Mutations in a nanobody designed against a bacterial four-helix bundle protein

The target was a bacterial four-helix bundle protein.

Target sequence: MMDEKDNLIVAKSYQFALMIIELYKFLSDNKREYVLSKQLLRSGTSIGANVDEAQAAISKKDFVSKMSIASKEARESKYWLLLLKDSGYIDNNKSKVKVLLHEIDSIIKILTSIVKTGQNNGK

Starting nanobody, numbered sequentially along the chain: EVQLVESGGGLVQAGGSLRLSCAASGSINEIPISRWYRQAPGKQRELVASITRNGAIRYVDSVKGRFTISRDNAENTLYLQMNSLKPEDTAVYYCWDLIKTTPYKVYWGQGTQVTVSS

This is the structural model for those sequences.
């Protein structure tokens, strides 16, 4: 099933993945940070990958399972972003950092809603 | 304003072929992902095939080997070649593009009817 939330999460997760790739390049090239940035790269790009897998789901249960994995990856990504910010590797006062944190919060809310709706089945 | 316009649907006998087209017009920067969906009467819309700008392709199992998705990036036109059509392929077919605007946004076509008779 595709609705406005499903279309929105596809677009947002794709954009987020691109922003994470750019951040990874910055951290590795300019800050020589390879450990936390790799964790963020994996989790941040996995959100969209699982959203994409959900589009080919064979059942509603399979769809919810894939979106649940995307939701877990989104929460993990937020954790890595906060660690990079709080450890000083990324500058908290730059607009790029604020955009990333805003976007991951939005993604988490949308995925939580999609998963909750699918699990409750009308309840 | 971006518009997606489908064409190529119609009535065909089982075993026949159709080629669907979806032309994207308007202010288009980039289309990183394109898809075809279909919706049979009384059923939910389902993915049929997807293609990325870099040529990565995915099909659902029910159409593998029979359908071919392709894209002309210069003309911003998405295609679906449908061979060995079966009555269960009867549906309204929709094109779907993820388009780089500000920000990225999903666009749908209006749909084109495909009817496969025995």
């Amino acid at each position: 099933m595709m609705d406005e939330k499903d279309n929105l999460i596809v677009a947002k997760s794709y954009q987020f993945a691109l922003m994470i790739i750019e951040l990874y390049k910055f951290l590795s090239d300019n800050k020589r940070e390879y450990v936390l940035s790799k964790q963020l790269l994996r989790s941040g790009t996995s959100i969209g990958a699982n959203v994409d897998e959900a589009q080919a789901a064979i059942s509603k249960k399979d769809f919810v399972s894939k979106m649940s994995i995307a939701s877990k990856e989104a929460r993990e990504s937020k954790y890595w972003l906060l660690l990079l910010k709080d450890s000083g590797y990324i500058d908290n006062n730059k607009s790029k950092v604020k955009v990333l944190l805003h976007e991951i919060d939005s993604i988490i809310k949308i995925l939580t809603s999609i998963v909750k709706t699918g699990q409750n089945n009308g309840k | 304003e971006v518009q997606l316009v489908e064409s190529g649907g119609g009535l065909v006998q089982a075993g026949g072929s159709l080629r669907l087209s979806c032309a994207a017009s308007g202010s288009i920067n980039e289309i990183p992902i394109s898809r075809w969906y279909r919706q049979a009467p009384g059923k939910q819309r389902e993915l049929v095939a997807s293609i990325t700008r870099n040529g990565a392709i995915r099909y659902v199992d029910s159409v593998k080997g029979r359908f071919t998705i392709s894209r002309d990036n210069a003309e911003n036109t998405l295609y679906l070649q449908m061979n060995s059509l079966k009555p269960e392929d009867t549906a309204v077919y929709y094109c779907w593009d993820l388009i780089k605007t500000t920000p990225y946004k999903v666009y749908w076509g209006q749909g084109t009817q495909v009817t496969v008779s025995s």

All structures and outcomes described here are computed predictions, and none was measured experimentally.

Mutant 1. Arginine was put in place of Lys105, a CDR3 residue with no consistent target contact. Predicted binding was improved, and this mutant became the parent. Arg105 only grazed target Ala11, a contact too slight to explain the gain with any certainty.

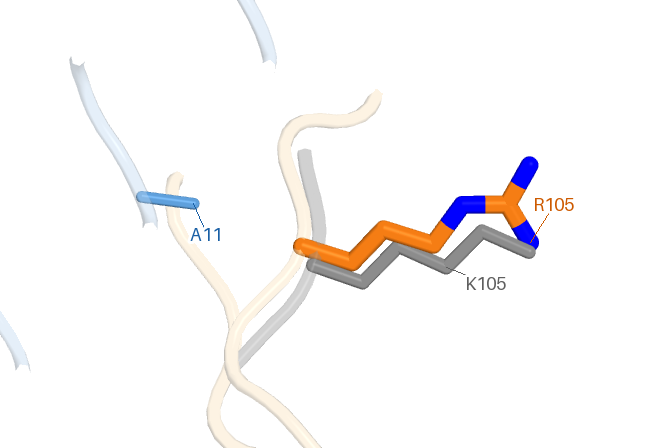
Arginine in place of Lys105 near Ala11, with the old side chain gray, the new one orange and target residues blue. Throughout, dashed lines are the polar contacts of just the one model drawn; a bond that most other predictions lack is treated as absent in the text.

Mutant 2. CDR3 received arginine in place of Leu98 and leucine in place of both Tyr104 and Val106. Leu98 had packed against target Ala11 and Tyr14, Tyr104 against Tyr14, Gln15 and Leu18, and Val106 against Asn7 and Val10. Computed binding went down sharply, and no reliable pose emerged. Adding charge to this largely nonpolar patch while reshaping its neighbors probably spoiled the fit, although the mutations could not be judged separately.

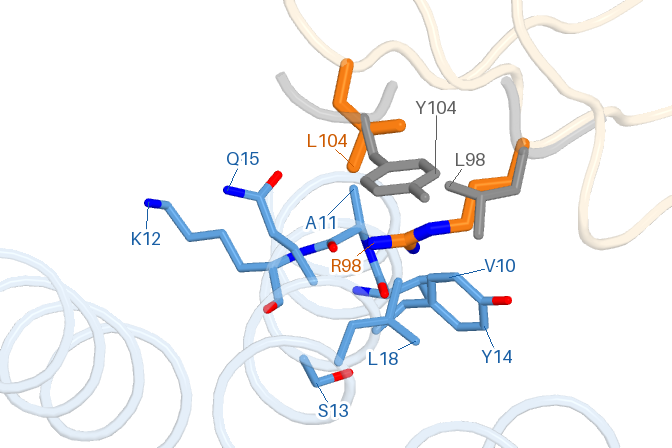
Arg98 and Leu104 laid onto the parent's pose, with target residues including Ala11, Tyr14, Gln15 and Leu18.

Mutant 3. Proline in place of Arg53 (CDR2) was combined with tyrosine in place of Arg105. The arginines had lightly touched target Tyr14 and Ala11, respectively. Predicted binding was greatly reduced, leaving the nanobody's position uncertain. Such marginal contacts did not account for the loss; proline may have distorted CDR2, but it was not tested alone.

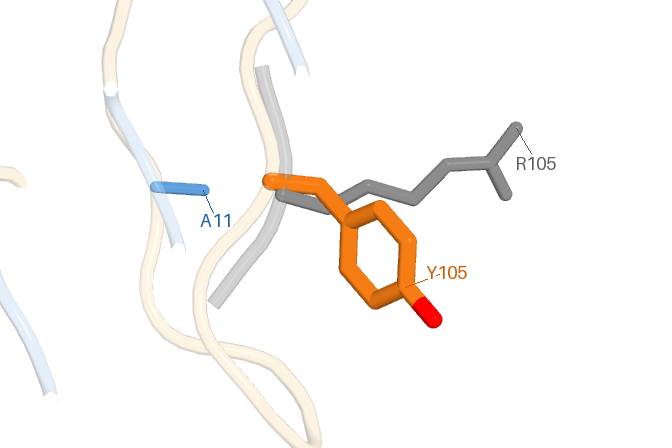
Tyrosine in place of Arg105, shown with target Ala11.

Mutant 4. Valine was introduced in place of Ile33, a CDR1 residue that rested against target Tyr14. Computed binding went down. Val33 kept no persistent contact with the target, suggesting that a side chain one carbon shorter could not reach the aromatic ring.

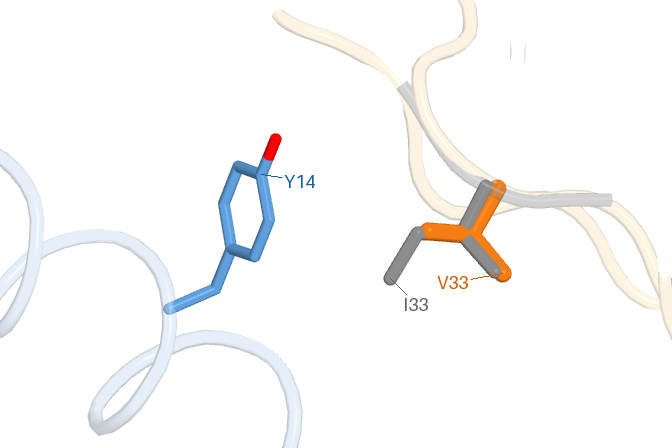
Valine in place of Ile33, shown with target Tyr14.

Mutant 5. This mutant carried leucine in place of Arg35, a CDR1 residue that formed a salt bridge with target Asp52 and packed against Gln55. The result was a large reduction in predicted binding, with no dependable pose. Leucine cannot pair with a carboxylate, so loss of the salt bridge was the likely cause.

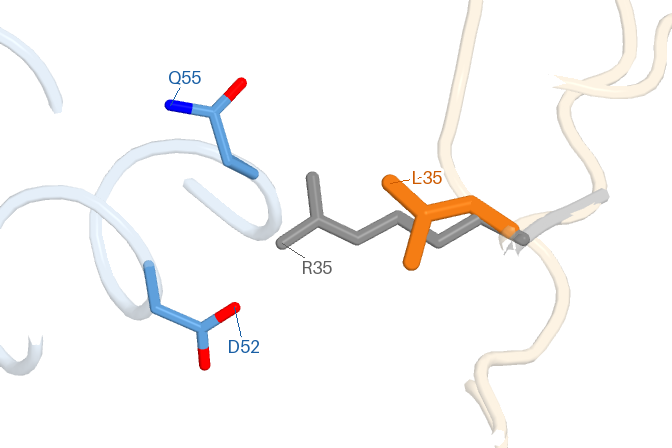
Leu35 laid onto the parent's pose, with target Asp52 and Gln55.

Mutant 6. The mutations, all in CDR3, were tyrosine in place of Leu98, glutamine in place of Pro103 and leucine in place of Arg105. Leu98 had lain against target Ala11 and Tyr14, while Pro103 brushed Gln15 and Arg105 brushed Ala11. Computed binding dropped steeply, and the complex could not be modelled with confidence. Tyrosine may have been too bulky for the space at 98, though the other mutations could also have contributed.

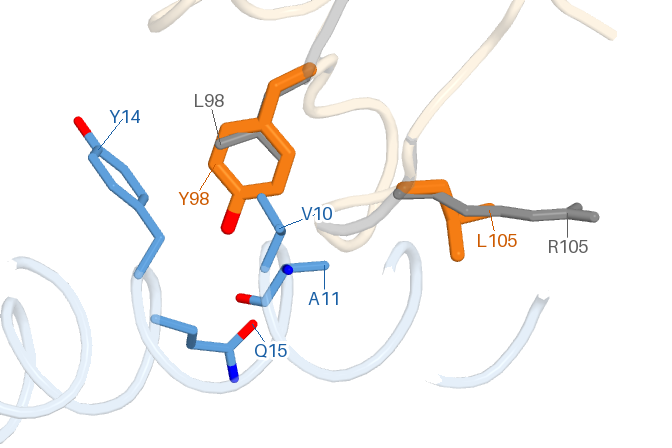
Tyr98 and Leu105 laid onto the parent's pose, with target Val10, Ala11, Tyr14 and Gln15.

Mutant 7. Tryptophan was tested in place of Ile33, which packed against target Tyr14. Predicted binding was reduced, and the pose was uncertain. The indole ring was possibly too large for this site, which, taken with the valine result, suggested a close requirement for size.

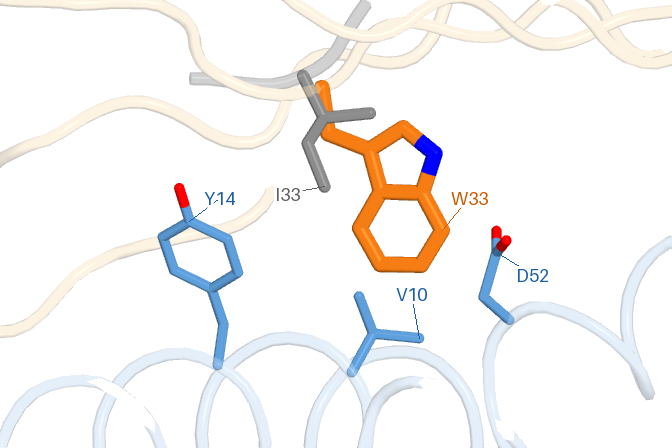
Tryptophan in place of Ile33, shown with target Val10, Tyr14 and Asp52.

Mutant 8. Histidine was put in place of Arg105, which skimmed target Ala11. Predicted binding was essentially unchanged, and the parent was retained. His105 made the same faint contact. Since histidine is mostly neutral, a full positive charge seemed unnecessary here.

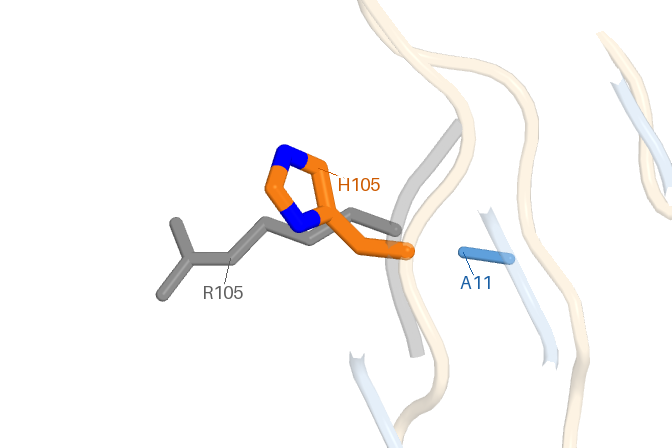
Histidine in place of Arg105, shown with target Ala11.

Mutant 9. Serine in place of Glu30 (CDR1) was combined with tyrosine in place of Thr52 and serine in place of Arg53 (both CDR2). Of the old residues, only Arg53 had touched the target, lightly, at Tyr14. Computed binding went up, and all three mutations passed into the new parent. Nanobody Tyr52 packed against target Asp52 and hydrogen-bonded to it, while neither serine made a lasting contact. Nanobody Arg58 lost a salt bridge it had made with that aspartate. The tyrosine's longer reach offered a plausible explanation, but its contribution was not isolated.

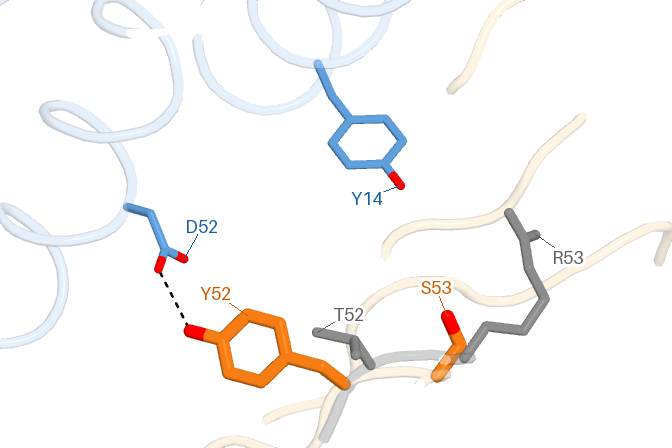
Tyrosine in place of Thr52 and serine in place of Arg53, shown with target Tyr14 and Asp52.

Mutant 10. Lysine was introduced in place of Arg35, which paired with target Asp52 and lay against Gln55. Computed binding stayed about level, so the mutation was not adopted. Lys35 preserved the salt bridge but not the Gln55 contact, and framework Trp108 stopped packing against target Asn7. Positive charge at 35 apparently mattered more than which basic residue supplied it.

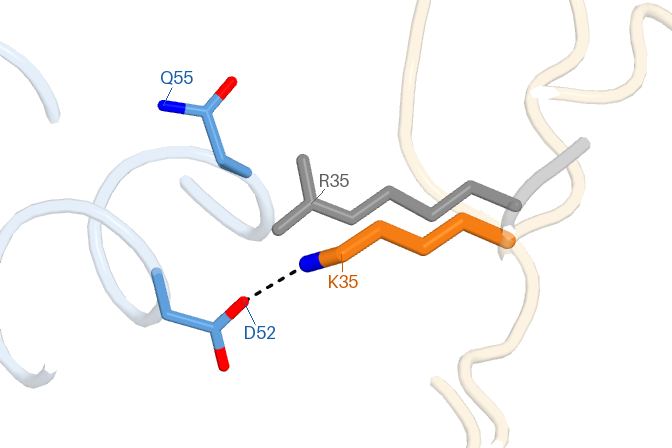
Lysine in place of Arg35, shown with target Asp52 and Gln55.

Mutant 11. This mutant had tyrosine in place of both Arg35 and Leu98, and asparagine in place of Arg105. Arg35 had engaged target Asp52 and Gln55, Leu98 had packed against Ala11 and Tyr14, and Arg105 had grazed Ala11. Predicted binding was strongly reduced, and no convincing pose was found. Removing the charge at 35 might have been enough, judging from mutant 5, although crowding at 98 was also possible.

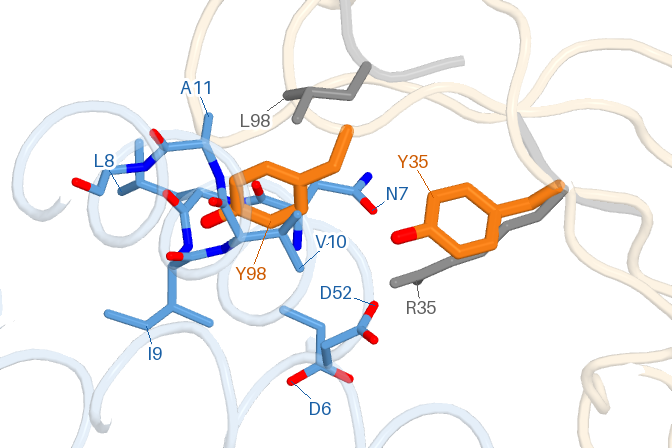
Tyr35 and Tyr98 laid onto the parent's pose, with target residues including Val10, Ala11 and Asp52.

Mutant 12. Proline in place of Arg35 was paired with glycine in place of Arg58 (CDR2). Arg35 had formed the salt bridge to target Asp52 and packed against Gln55, whereas Arg58 only brushed Glu53 and Ala56 in this parent. Computed binding fell a long way, and the binding mode was unresolved. The pair removed positive charge facing an acidic patch and may also have disturbed the backbone.

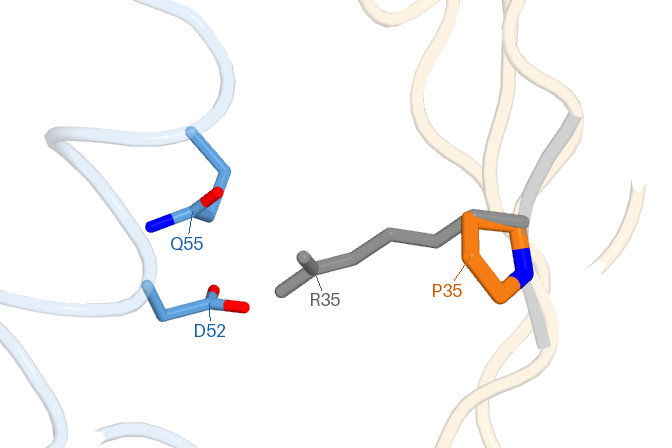
Pro35 laid onto the parent's pose, with target Asp52 and Gln55.

Mutant 13. Lysine in place of Arg35 was combined with threonine in place of Pro103. Arg35 had contacted target Asp52 and Gln55; Pro103 had no regular contact in this parent. Predicted binding was improved, and both mutations were carried forward. Lys35 again kept the salt bridge, while its Gln55 contact and the packing of Trp108 against target Asn7 were lost. Thr103 made no stable contact. Because lysine alone had been neutral, the gain probably came from threonine or from the combination, but the contacts did not explain it.

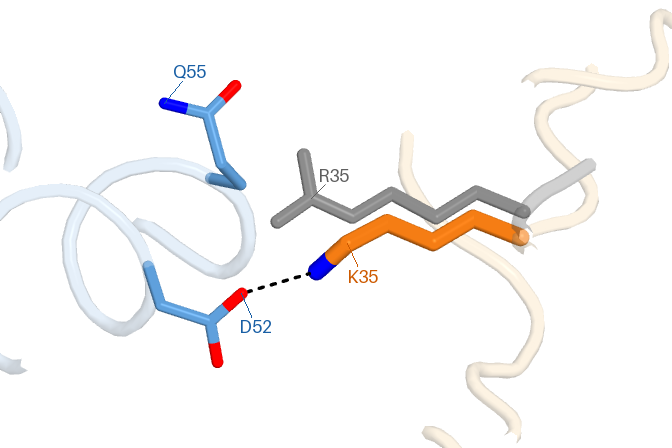
Lysine in place of Arg35, shown with target Asp52 and Gln55.

Mutant 14. Glutamate was put in place of Ile33, phenylalanine in place of Trp96 (CDR3) and lysine in place of Val106. Ile33 had packed against target Tyr14, Trp96 against Val10, and Val106 against Asn7 and Val10. Computed binding went down markedly, with no trustworthy pose. Placing charges at nonpolar contacts while shrinking the aromatic ring probably disrupted the packing, though no single mutation could be blamed.

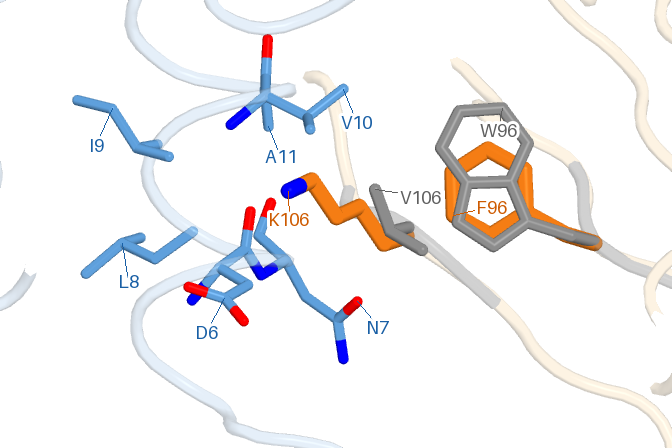
Phe96 and Lys106 laid onto the parent's pose, with target residues including Asn7, Val10 and Ala11.

Mutant 15. Arginine was tested in place of nanobody Tyr52, which hydrogen-bonded to target Asp52 and packed against it. Predicted binding was much reduced. Arg52 did form a salt bridge with the aspartate, but the tyrosine's packing was gone, as was a hydrogen bond from framework Tyr37 to target Gln55. With Lys35 already pairing with that aspartate, another cation may have been worth less than the ring it displaced.

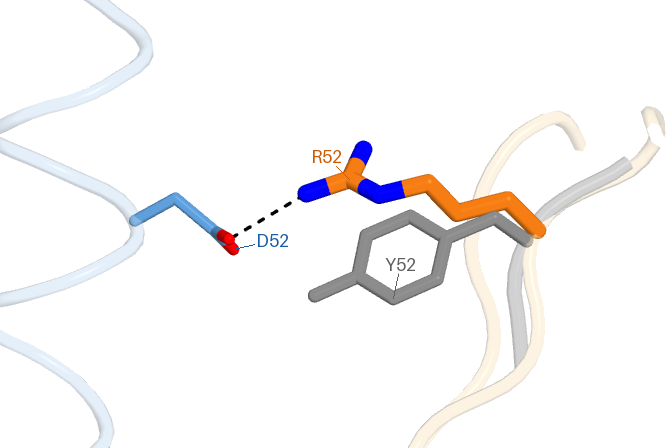
Arginine in place of nanobody Tyr52, shown with target Asp52.

Mutant 16. Leucine was introduced in place of Ile33, which sat against target Tyr14. Computed binding declined severely. Leu33 lost the Tyr14 contact and merely brushed target Asp52, and nanobody Tyr52 no longer packed against that aspartate. As leucine and isoleucine are isomers, the site appeared sensitive to side-chain shape as well as size.

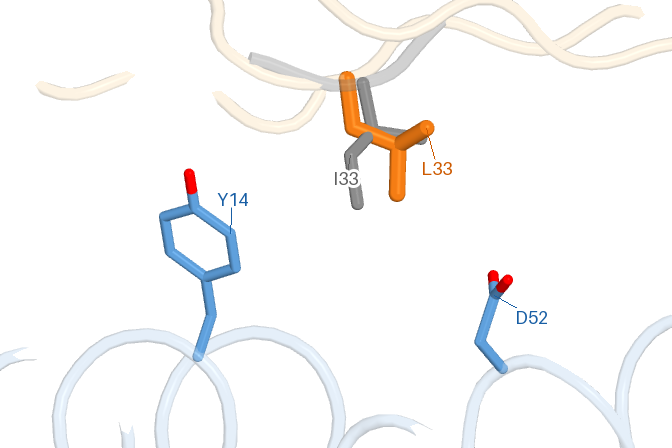
Leucine in place of Ile33, shown with target Tyr14 and Asp52.

The best design overall was mutant 13, which differed from the start by Ser30, Lys35, Tyr52, Ser53, Thr103 and Arg105. Its predicted binding was greatly improved over the starting nanobody, and its interface was modelled with moderate confidence.

Final sequence: EVQLVESGGGLVQAGGSLRLSCAASGSINSIPISKWYRQAPGKQRELVASIYSNGAIRYVDSVKGRFTISRDNAENTLYLQMNSLKPEDTAVYYCWDLIKTTTYRVYWGQGTQVTVSS

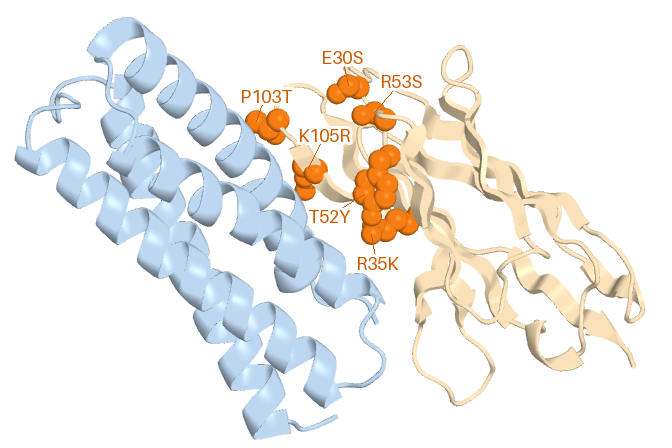
The final complex, with the target pale blue, the nanobody pale orange and side chains differing from the start as orange spheres.

The predictions favored a binder that covered two parts of the target's helical surface. On the largely nonpolar part, nanobody Pro32, Ile33, Leu98 and Tyr104 gathered around target Tyr14, with Leu98 and Tyr104 also covering Ala11 and Tyr104 extending to Gln15 and Leu18. Nanobody Trp96 and Val106 covered target Val10, Val106 also met Asn7, and Trp108 hydrogen-bonded to Asn7 and packed against Met2. Isoleucine was preferred at 33 over valine, leucine and tryptophan. The hydrophobic and aromatic residues at 96, 98, 104 and 106 seemed best retained, although they were changed only in combinations.

On the polar part, the predictions favored lysine or arginine at nanobody position 35 to pair with target Asp52, and tyrosine rather than arginine at position 52 to pack against and hydrogen-bond to the same aspartate. Nanobody Arg58 paired with target Glu53, Tyr37 hydrogen-bonded to Gln55, and Leu47 packed against Ala56. The peripheral positions 30, 53, 103 and 105 accepted some polar replacements. The changes to avoid, by these predictions, were removing the positive charge at 35, altering the size or branching of Ile33, trading Tyr52 for an extra salt bridge and, less certainly, introducing charge or bulk into the nonpolar patch.